The chemical problem at this site is that exposed hydrophobic side chains lie among charged residues and backbone groups on a surface of strands and loops. A binder has to cover the greasy parts while leaving the polar groups a partner or access to water. The target is a T9SS type A sorting domain-containing protein from Rhodothermus marinus, and the binder is a 76-residue minibinder. All structures and binding effects here are computed, not measured in a laboratory.

Target sequence: METLVYARIGTKSYGTPTSLAVETKGMSGRAGIVDVWPHPVRSGVRVSYVVERAGAVALLLYDVLGRQVRQVEEGFQGPGRHLAQLWVADLPAGVYLLRLIVGGQVLDDRPLVVLR

Starting binder: MSSIPRLFLREFREFLEEHADEFRNRDDLRIAFVRFMESFFRRNGIRFRFRTEDWREMYEEFEEIADEFLRRKRNR

Backbone model:
């Protein structure tokens, strides 16, 4: 796993567009958040993510103070692409951090803009 | 020790100055911040990973940048 992290840091961006990523999903092969929409978001947001190793999946949302304001348990998920939804209509407008956890490990983070 | 977050913020400031006419309010700046960050990490082949403290510091710096930008845009 450390070798993969090192290679990612040292590897140039491939520039593959997100819409094309569905076809190239197996080529990239990396766990993480693939897409988040709508963005910016007013009420409900969809999150597409990839799991490489099966495990319990959770999506967390943090405010700018680092406080957890949302948690969605997706349960045990096998390898592959998955879709989740979060409701944010009751949150103040601002920037939040979306975090993907699989098997107790943080796999990816994404900033998220919530509008009124 | 200020590696990636400091470089990002410097490039973001330059981006805002170069494209100042494109941004009118704080929501525009929030969207720009997030989209520029996603582009920055993609260009550098880096997965987005933040400790909570680093996230807070980075966002505090963004708020300062936004305050100054909007102040100058209002003009005295």
């Amino acid at each position: 796993m450390e070798t993969l992290v090192y290679a990612r840091i040292g590897t140039k961006s491939y520039g593959t567009p997100t819409s094309l990523a569905v076809e190239t999903k197996g080529m990239s092969g990396r766990a993480g958040i693939v897409d988040v929409w709508p963005h910016p978001v007013r009420s409900g947001v969809r999150v597409s993510y990839v799991v490489e190793r099966a495990g319990a999946v959770a999506l967390l949302l943090y405010d700018v103070l680092g406080r957890q304001v949302r948690q969605v348990e997706e349960g045990f998920q096998g390898p592959g692409r998955h879709l989740a939804q979060l409701w944010v209509a009751d949150l103040p407008a601002g920037v939040y951090l979306l975090r993907l956890i699989v098997g107790g490990q943080v796999l990816d983070d994404r900033p998220l803009v919530v509008l009124r | 020790m200020s590696s990636i977050p400091r470089l990002f913020l410097r490039e973001f400031r330059e981006f805002l100055e170069e494209h100042a006419d494109e941004f009118r309010n704080r929501d525009d700046l929030r969207i720009a911040f997030v989209r520029f960050m996603e582009s920055f990490f993609r260009r550098n082949g880096i997965r987005f990973r933040f400790r909570t403290e680093d996230w807070r510091e980075m966002y505090e710096e963004f708020e300062e940048i936004a305050d100054e930008f909007l102040r100058r845009k209002r003009n005295r």

At the start, the binder's helix 2 lies against target P40, V95 and V113, the following loop runs along target D108 to P111, and helix 3 reaches target V64, V95 and L97. Every edit is in the binder, and each mutant is built on and compared with the running best.

The first mutant is I31->V/F48->L, and predicted binding is stronger. In helix 2, V31 keeps isoleucine's contact with target P40 and adds V113. In the loop, F48 lay against target D109, R110 and P111, whereas L48 makes a backbone-to-backbone hydrogen bond with D109. The pose shifts, bringing binder E38 against target R110. Smaller side chains may let the surfaces settle together, though neither edit is isolated. Both are carried forward.

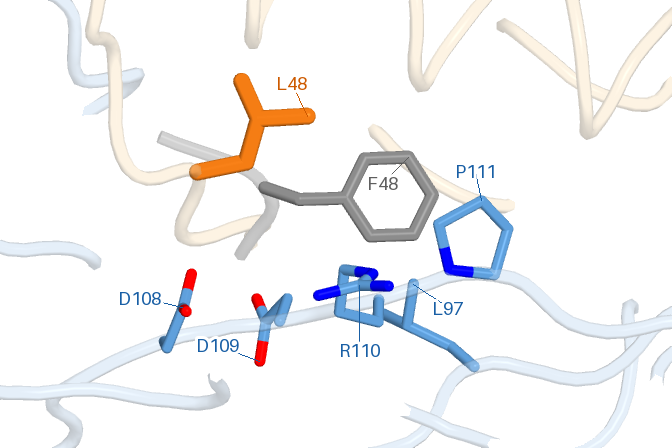
F48->L beside target D109, R110 and P111, with the old side chain gray, the new one orange and target residues blue. In every panel, a dashed line is a polar contact in that particular model; the description keeps to bonds found in a majority of the models.

R30->E/R49->L is inferior by the score. In helix 2, E30 keeps target V95 but loses V113, and a carboxylate probably suits these valines poorly. In the loop, L49 still touches target V106 but lacks arginine's hydrogen bonds to the V106 and L107 backbone.

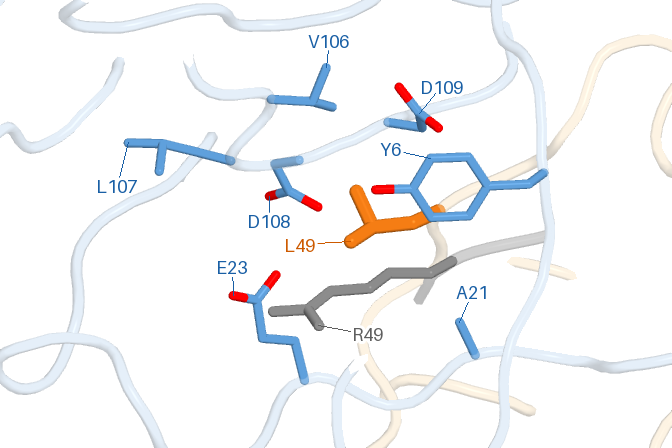
R49->L with target E23, V106, L107 and D108.

With R49->K/F50->Y, predicted binding is about unchanged, so the running best stays. K49 has no lasting contact. Its loop neighbour Y50 loses phenylalanine's hydrogen bonds to target R99 and D109, but still covers L97 and adds P111. Either the lost bonds matter little or other contacts compensate.

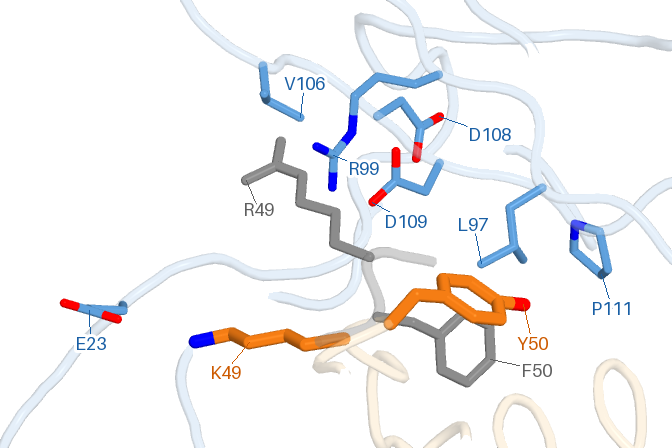
R49->K/F50->Y with target L97, R99, D109 and P111.

The loop pair L48->I/R49->E makes the modelled interaction weaker. I48 only grazes the target and loses the hydrogen bond to D109, perhaps because branching near the backbone hinders strand pairing. E49 keeps only target V106 and brings negative charge to an already acidic strand.

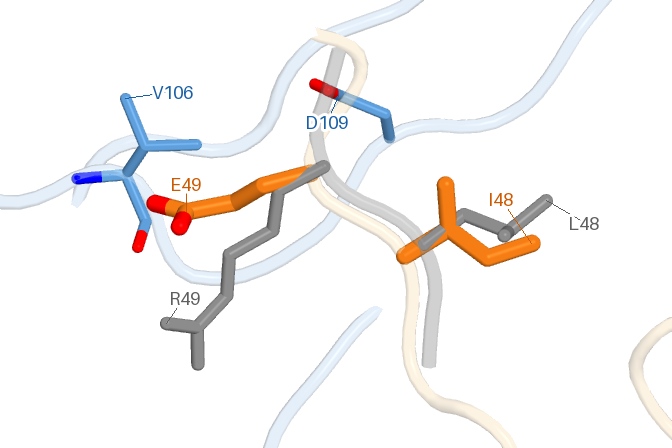
L48->I/R49->E near target V106 and D109.

D27->I/R30->K is far inferior by the score. These helix 2 positions had touched target L115 and the V95/V113 patch, respectively. The mutant cannot be placed reliably, so there are no new contacts to explain the drop.

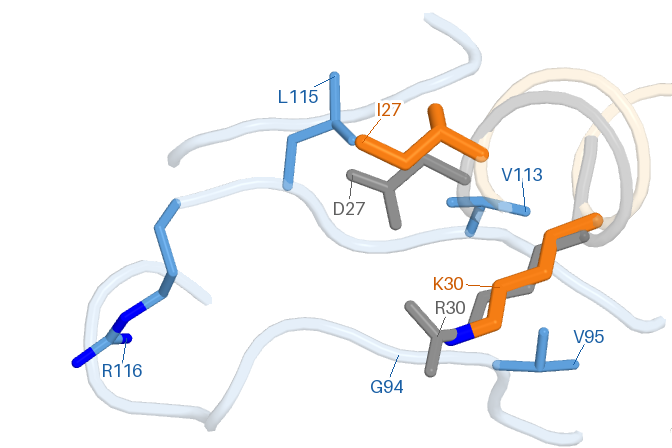
D27->I/R30->K with target V95, V113 and L115.

For R30->M/T52->I, predicted binding is much stronger. M30 keeps target V95 and V113 and adds G94. Methionine offers a long, flexible chain like arginine's without a charge to bury. In helix 3, I52 retains threonine's contact with target G66 and also reaches Y62. Both plausibly improve hydrophobic burial, and the pair joins the running best.

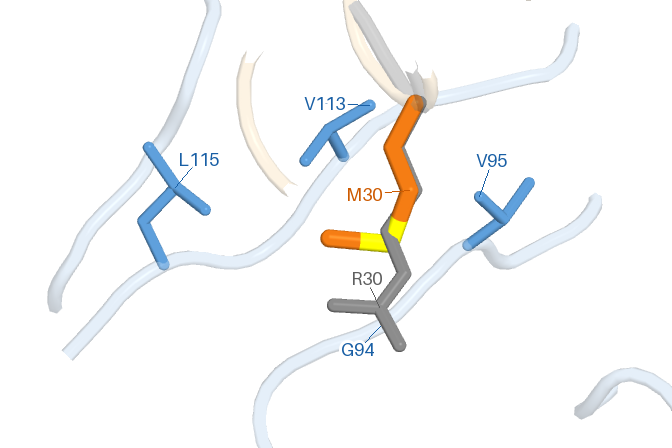
R30->M with target G94, V95, V113 and L115.

R49->W/W55->Q leaves the modelled interaction much weaker, with no trustworthy pose. R49 had rested on target V106 and L107. W55, in helix 3, had covered target V95, Y96, L97 and P111 and hydrogen-bonded to the D63 backbone. Glutamine is unlikely to replace that broad ring, although the new bulk at 49 may also contribute.

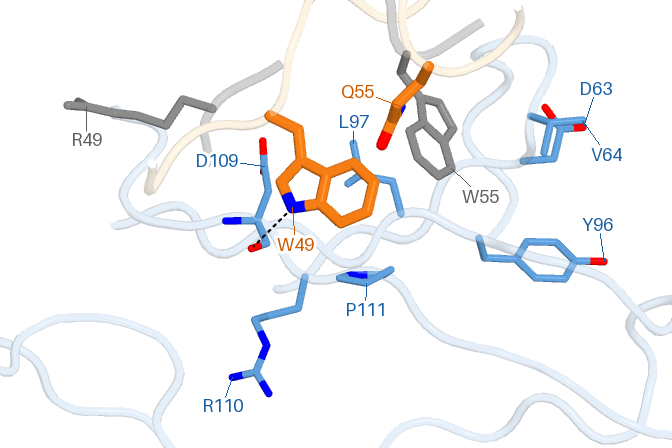
R49->W/W55->Q with target D63, Y96, L97 and P111.

The triple mutant L9->A/M30->E/L48->F is far inferior by the score. E30 again touches only target V95, giving up G94 and V113. F48 keeps the backbone bond and adds target P111, but binder E38 loses its contact with target R110. Position 9, in helix 1, is outside the interface, so any effect is presumably on the fold.

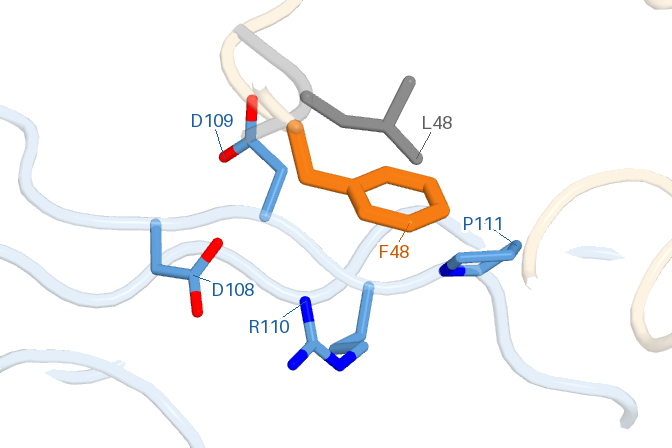
L48->F beside target D108 to P111.

Predicted binding is much weaker with E38->Y/Y59->F. In helix 2, Y38 replaces a salt bridge to target R110 with a neutral hydrogen bond. In helix 3, F59 touches target V64 and V95 just as tyrosine did. The lost charge pair is the visible suspect, but the missing hydroxyl at 59 cannot be excluded.

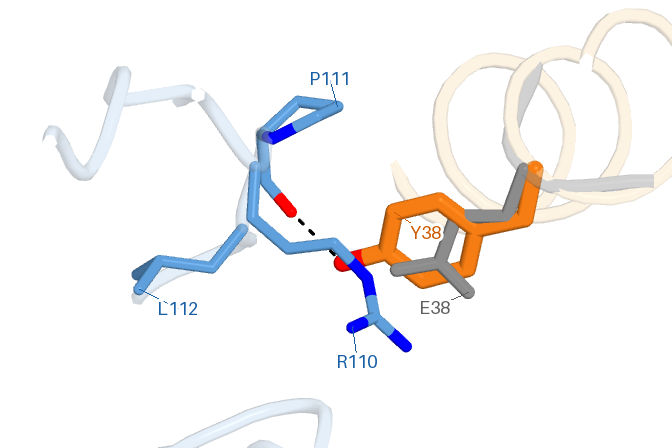
E38->Y with target R110, P111 and L112.

With F15->Y/E18->D/R56->E, the modelled interaction gets weaker. Neither helix 1 position holds a target contact before or after. In helix 3, E56 keeps target L65 and G66 and even adds a hydrogen bond to the G66 backbone, so the contacts do not explain this result.

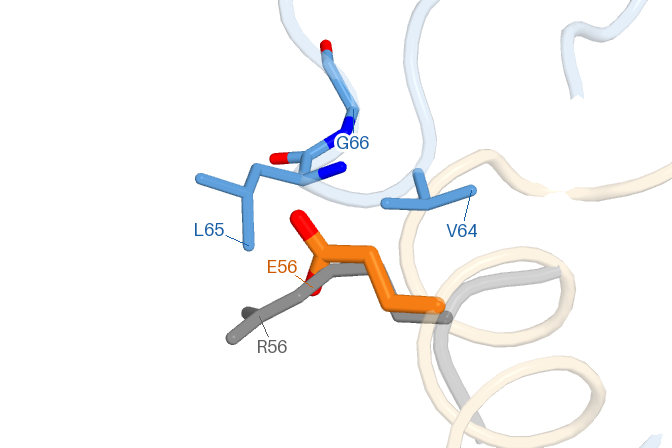
R56->E near target V64, L65 and G66.

R42->Y/W55->Y/Y59->K is inferior by the score and binds in a different modelled pose. In helix 2, Y42 escapes arginine's like-charge approach to target R110 but loses its hydrogen bond to the backbone of target V34. Y55 reaches only target V64 and V95, and K59 lets go of both. Helix 3 seems to need more aromatic surface than this leaves it.

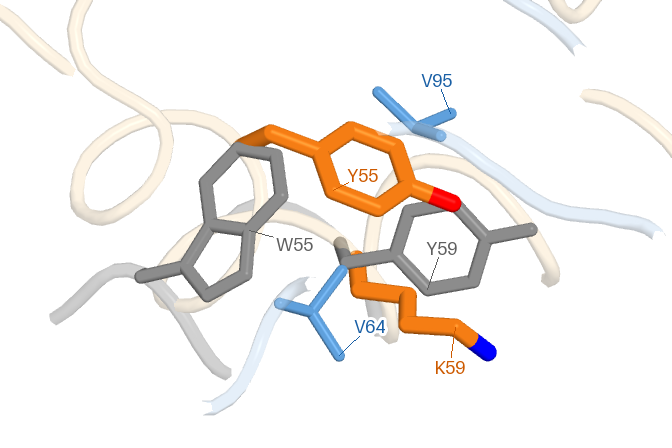
W55->Y/Y59->K with target V64 and V95.

L48->F/R49->M gives weaker predicted binding. F48 spreads over target R110 and P111, while the salt bridge from binder E38 to R110 disappears, suggesting that the ring competes for that space. M49 keeps target V106 and trades L107 for T3.

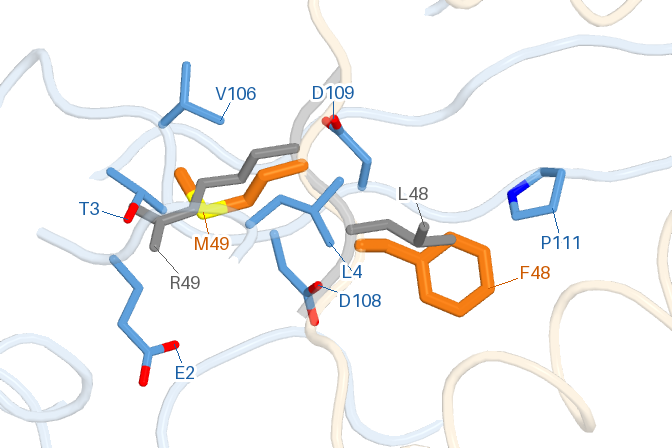
L48->F/R49->M with target T3, V106, D109 and P111.

After M37->N/R56->F, the modelled interaction is much weaker. N37, in helix 2, still meets target P111, but a polar amide is probably a poorer cover for proline than methionine. F56 slides from target L65 and G66 to V64 and L65. Either edit could be responsible.

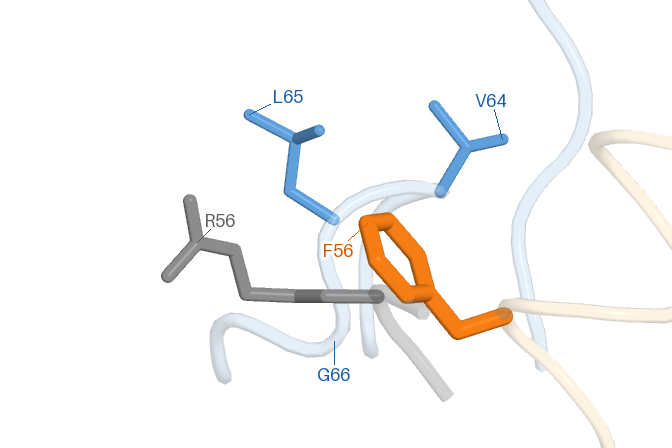
R56->F with target V64, L65 and G66.

R42->M/R56->P is far inferior by the score. M42 loses the hydrogen bond to target V34 and only brushes R8. P56 leaves target L65 and G66, hardly reaching V64, and may distort helix 3 because proline has no backbone NH. Binder M37 and E38 also lose their packing against the target.

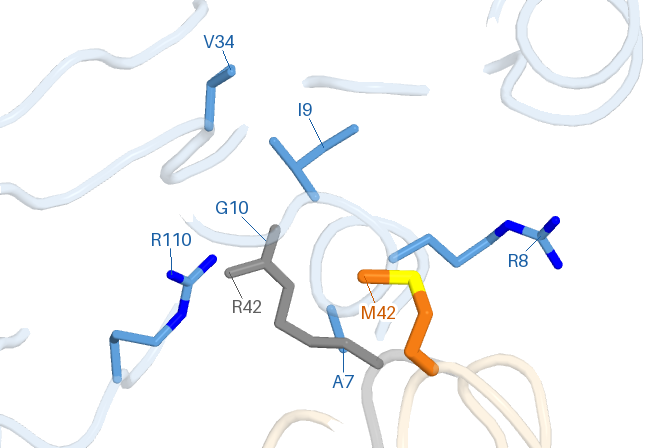
R42->M with target R8, V34 and R110.

Predicted binding is weaker for D27->L/L48->R. L27 touches target L115 as aspartate did. R48 keeps the backbone bond and gains a salt bridge to target D108, but it also sits near the positive R110, and binder R47 loses its packing against D108. The mixed charges here may cancel the benefit.

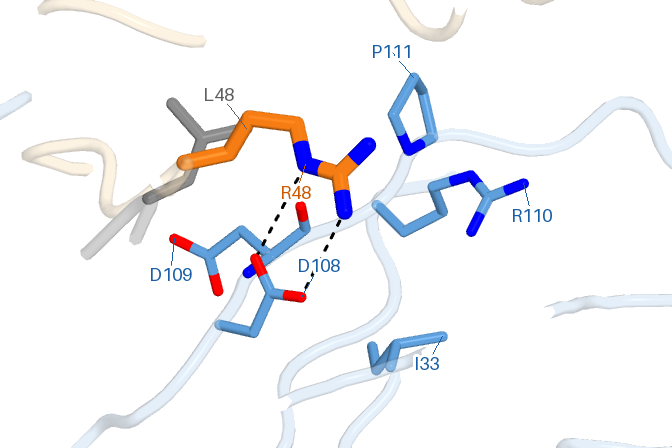
L48->R with target D108, D109 and R110.

R47->F/R49->F makes the modelled interaction weaker. F47 touches target A31 and D108 but cannot reproduce arginine's hydrogen bonds to the S28 and A31 backbone. F49 keeps target V106 and loses L107. Plain rings seem poorly matched to this polar stretch.

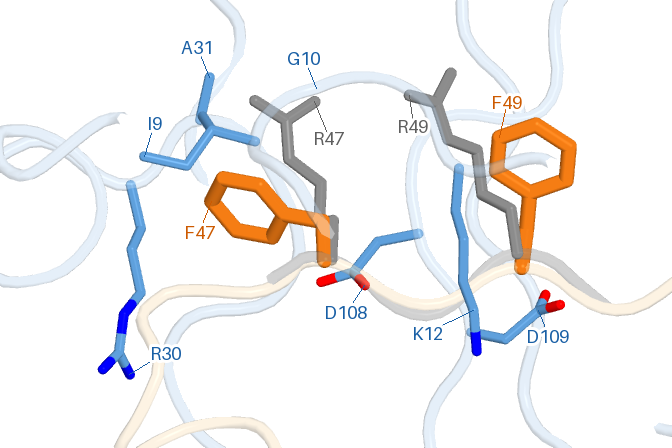
R47->F/R49->F with target A31, D108 and D109.

E22->T/L48->F is inferior by the score. Position 22, in helix 1, has no regular target contact with either residue. F48 again adds target P111, and again the bridge from binder E38 to target R110 goes. That repetition points toward phenylalanine, although it never appears as a lone edit.

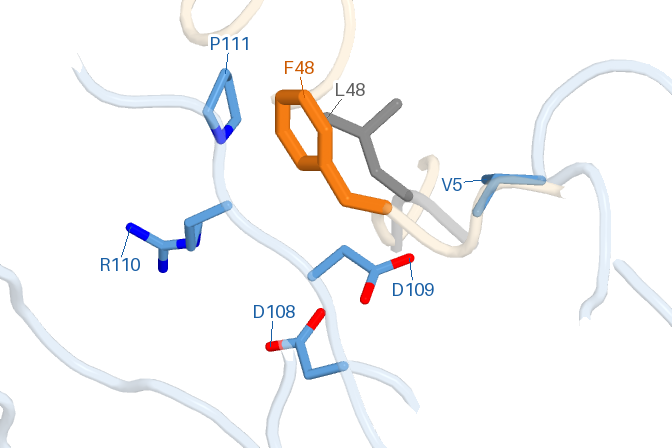
L48->F with target D109, R110 and P111.

F50->E/R56->L leaves the modelled interaction about level, and the running best is retained. E50 gives up target L97 and the hydrogen bonds to R99 and D109, while L56 leaves L65 and G66 and just skims T3 and V64. Binder L48 picks up target L97 as the pose shifts, which may partly compensate.

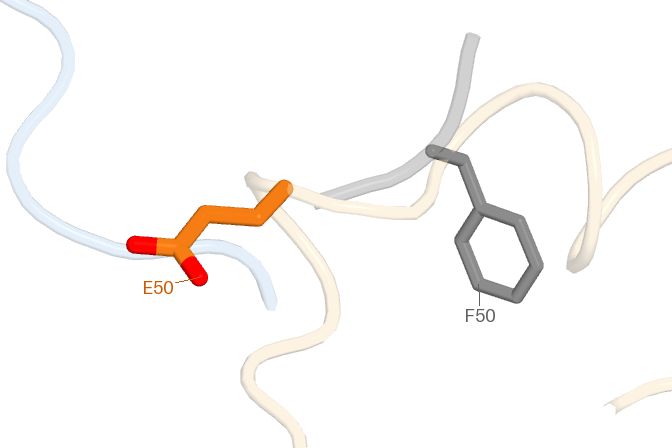
F50->E, with no target residue close enough to be drawn.

With I4->L/R26->M/E60->R, predicted binding is stronger. In helix 1, L4 gains a faint contact with target A7. Positions 26 in helix 2 and 60 in helix 3 have no persistent target contact before or after. The pose shifts, but direct contacts do not account for the gain. All three edits are kept.

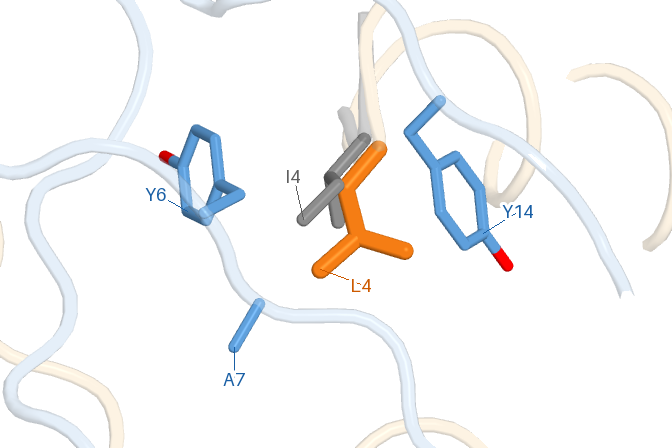
I4->L near target Y6, A7 and Y14.

That mutant is the overall best, far superior to the start by the score and with a confidently predicted interface. It carries I4->L/R26->M/R30->M/I31->V/F48->L/T52->I/E60->R.

Final binder: MSSLPRLFLREFREFLEEHADEFRNMDDLMVAFVRFMESFFRRNGIRLRFRIEDWREMYREFEEIADEFLRRKRNR

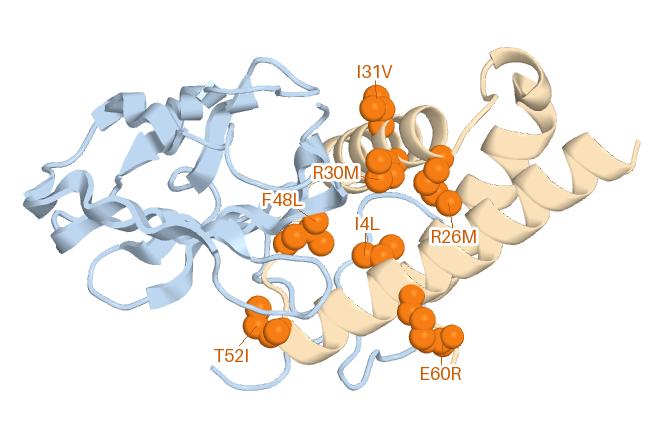
The final complex, with the target pale blue, the binder pale orange and side chains that differ from the start as orange spheres.

The predictions favor hydrophobic cover for the target's G94/V95/V113 patch and neighbouring prolines, supplied by binder M30, V31, V34 and M37. From helix 3, they favor isoleucine at 52 against target Y62 and G66, tryptophan at 55 across V95 to L97 and P111, and tyrosine at 59 against V64 and V95. Along the target's charged strand, they favor leucine at binder 48 pairing with the D109 backbone, glutamate at 38 facing R110, and arginine at 47 facing D108. Arginine remains a sound choice at binder 42, 49 and 56, while position 50 appears more tolerant.

The predictions disfavor mutants with a charged residue at binder 30, a polar one at 37, a ring at 38, 47, 48 or 49, a smaller side chain at 55, or proline at 56. Since all edits come in combination, these preferences are inferences, best supported where they recur, as at 30, 48 and 55.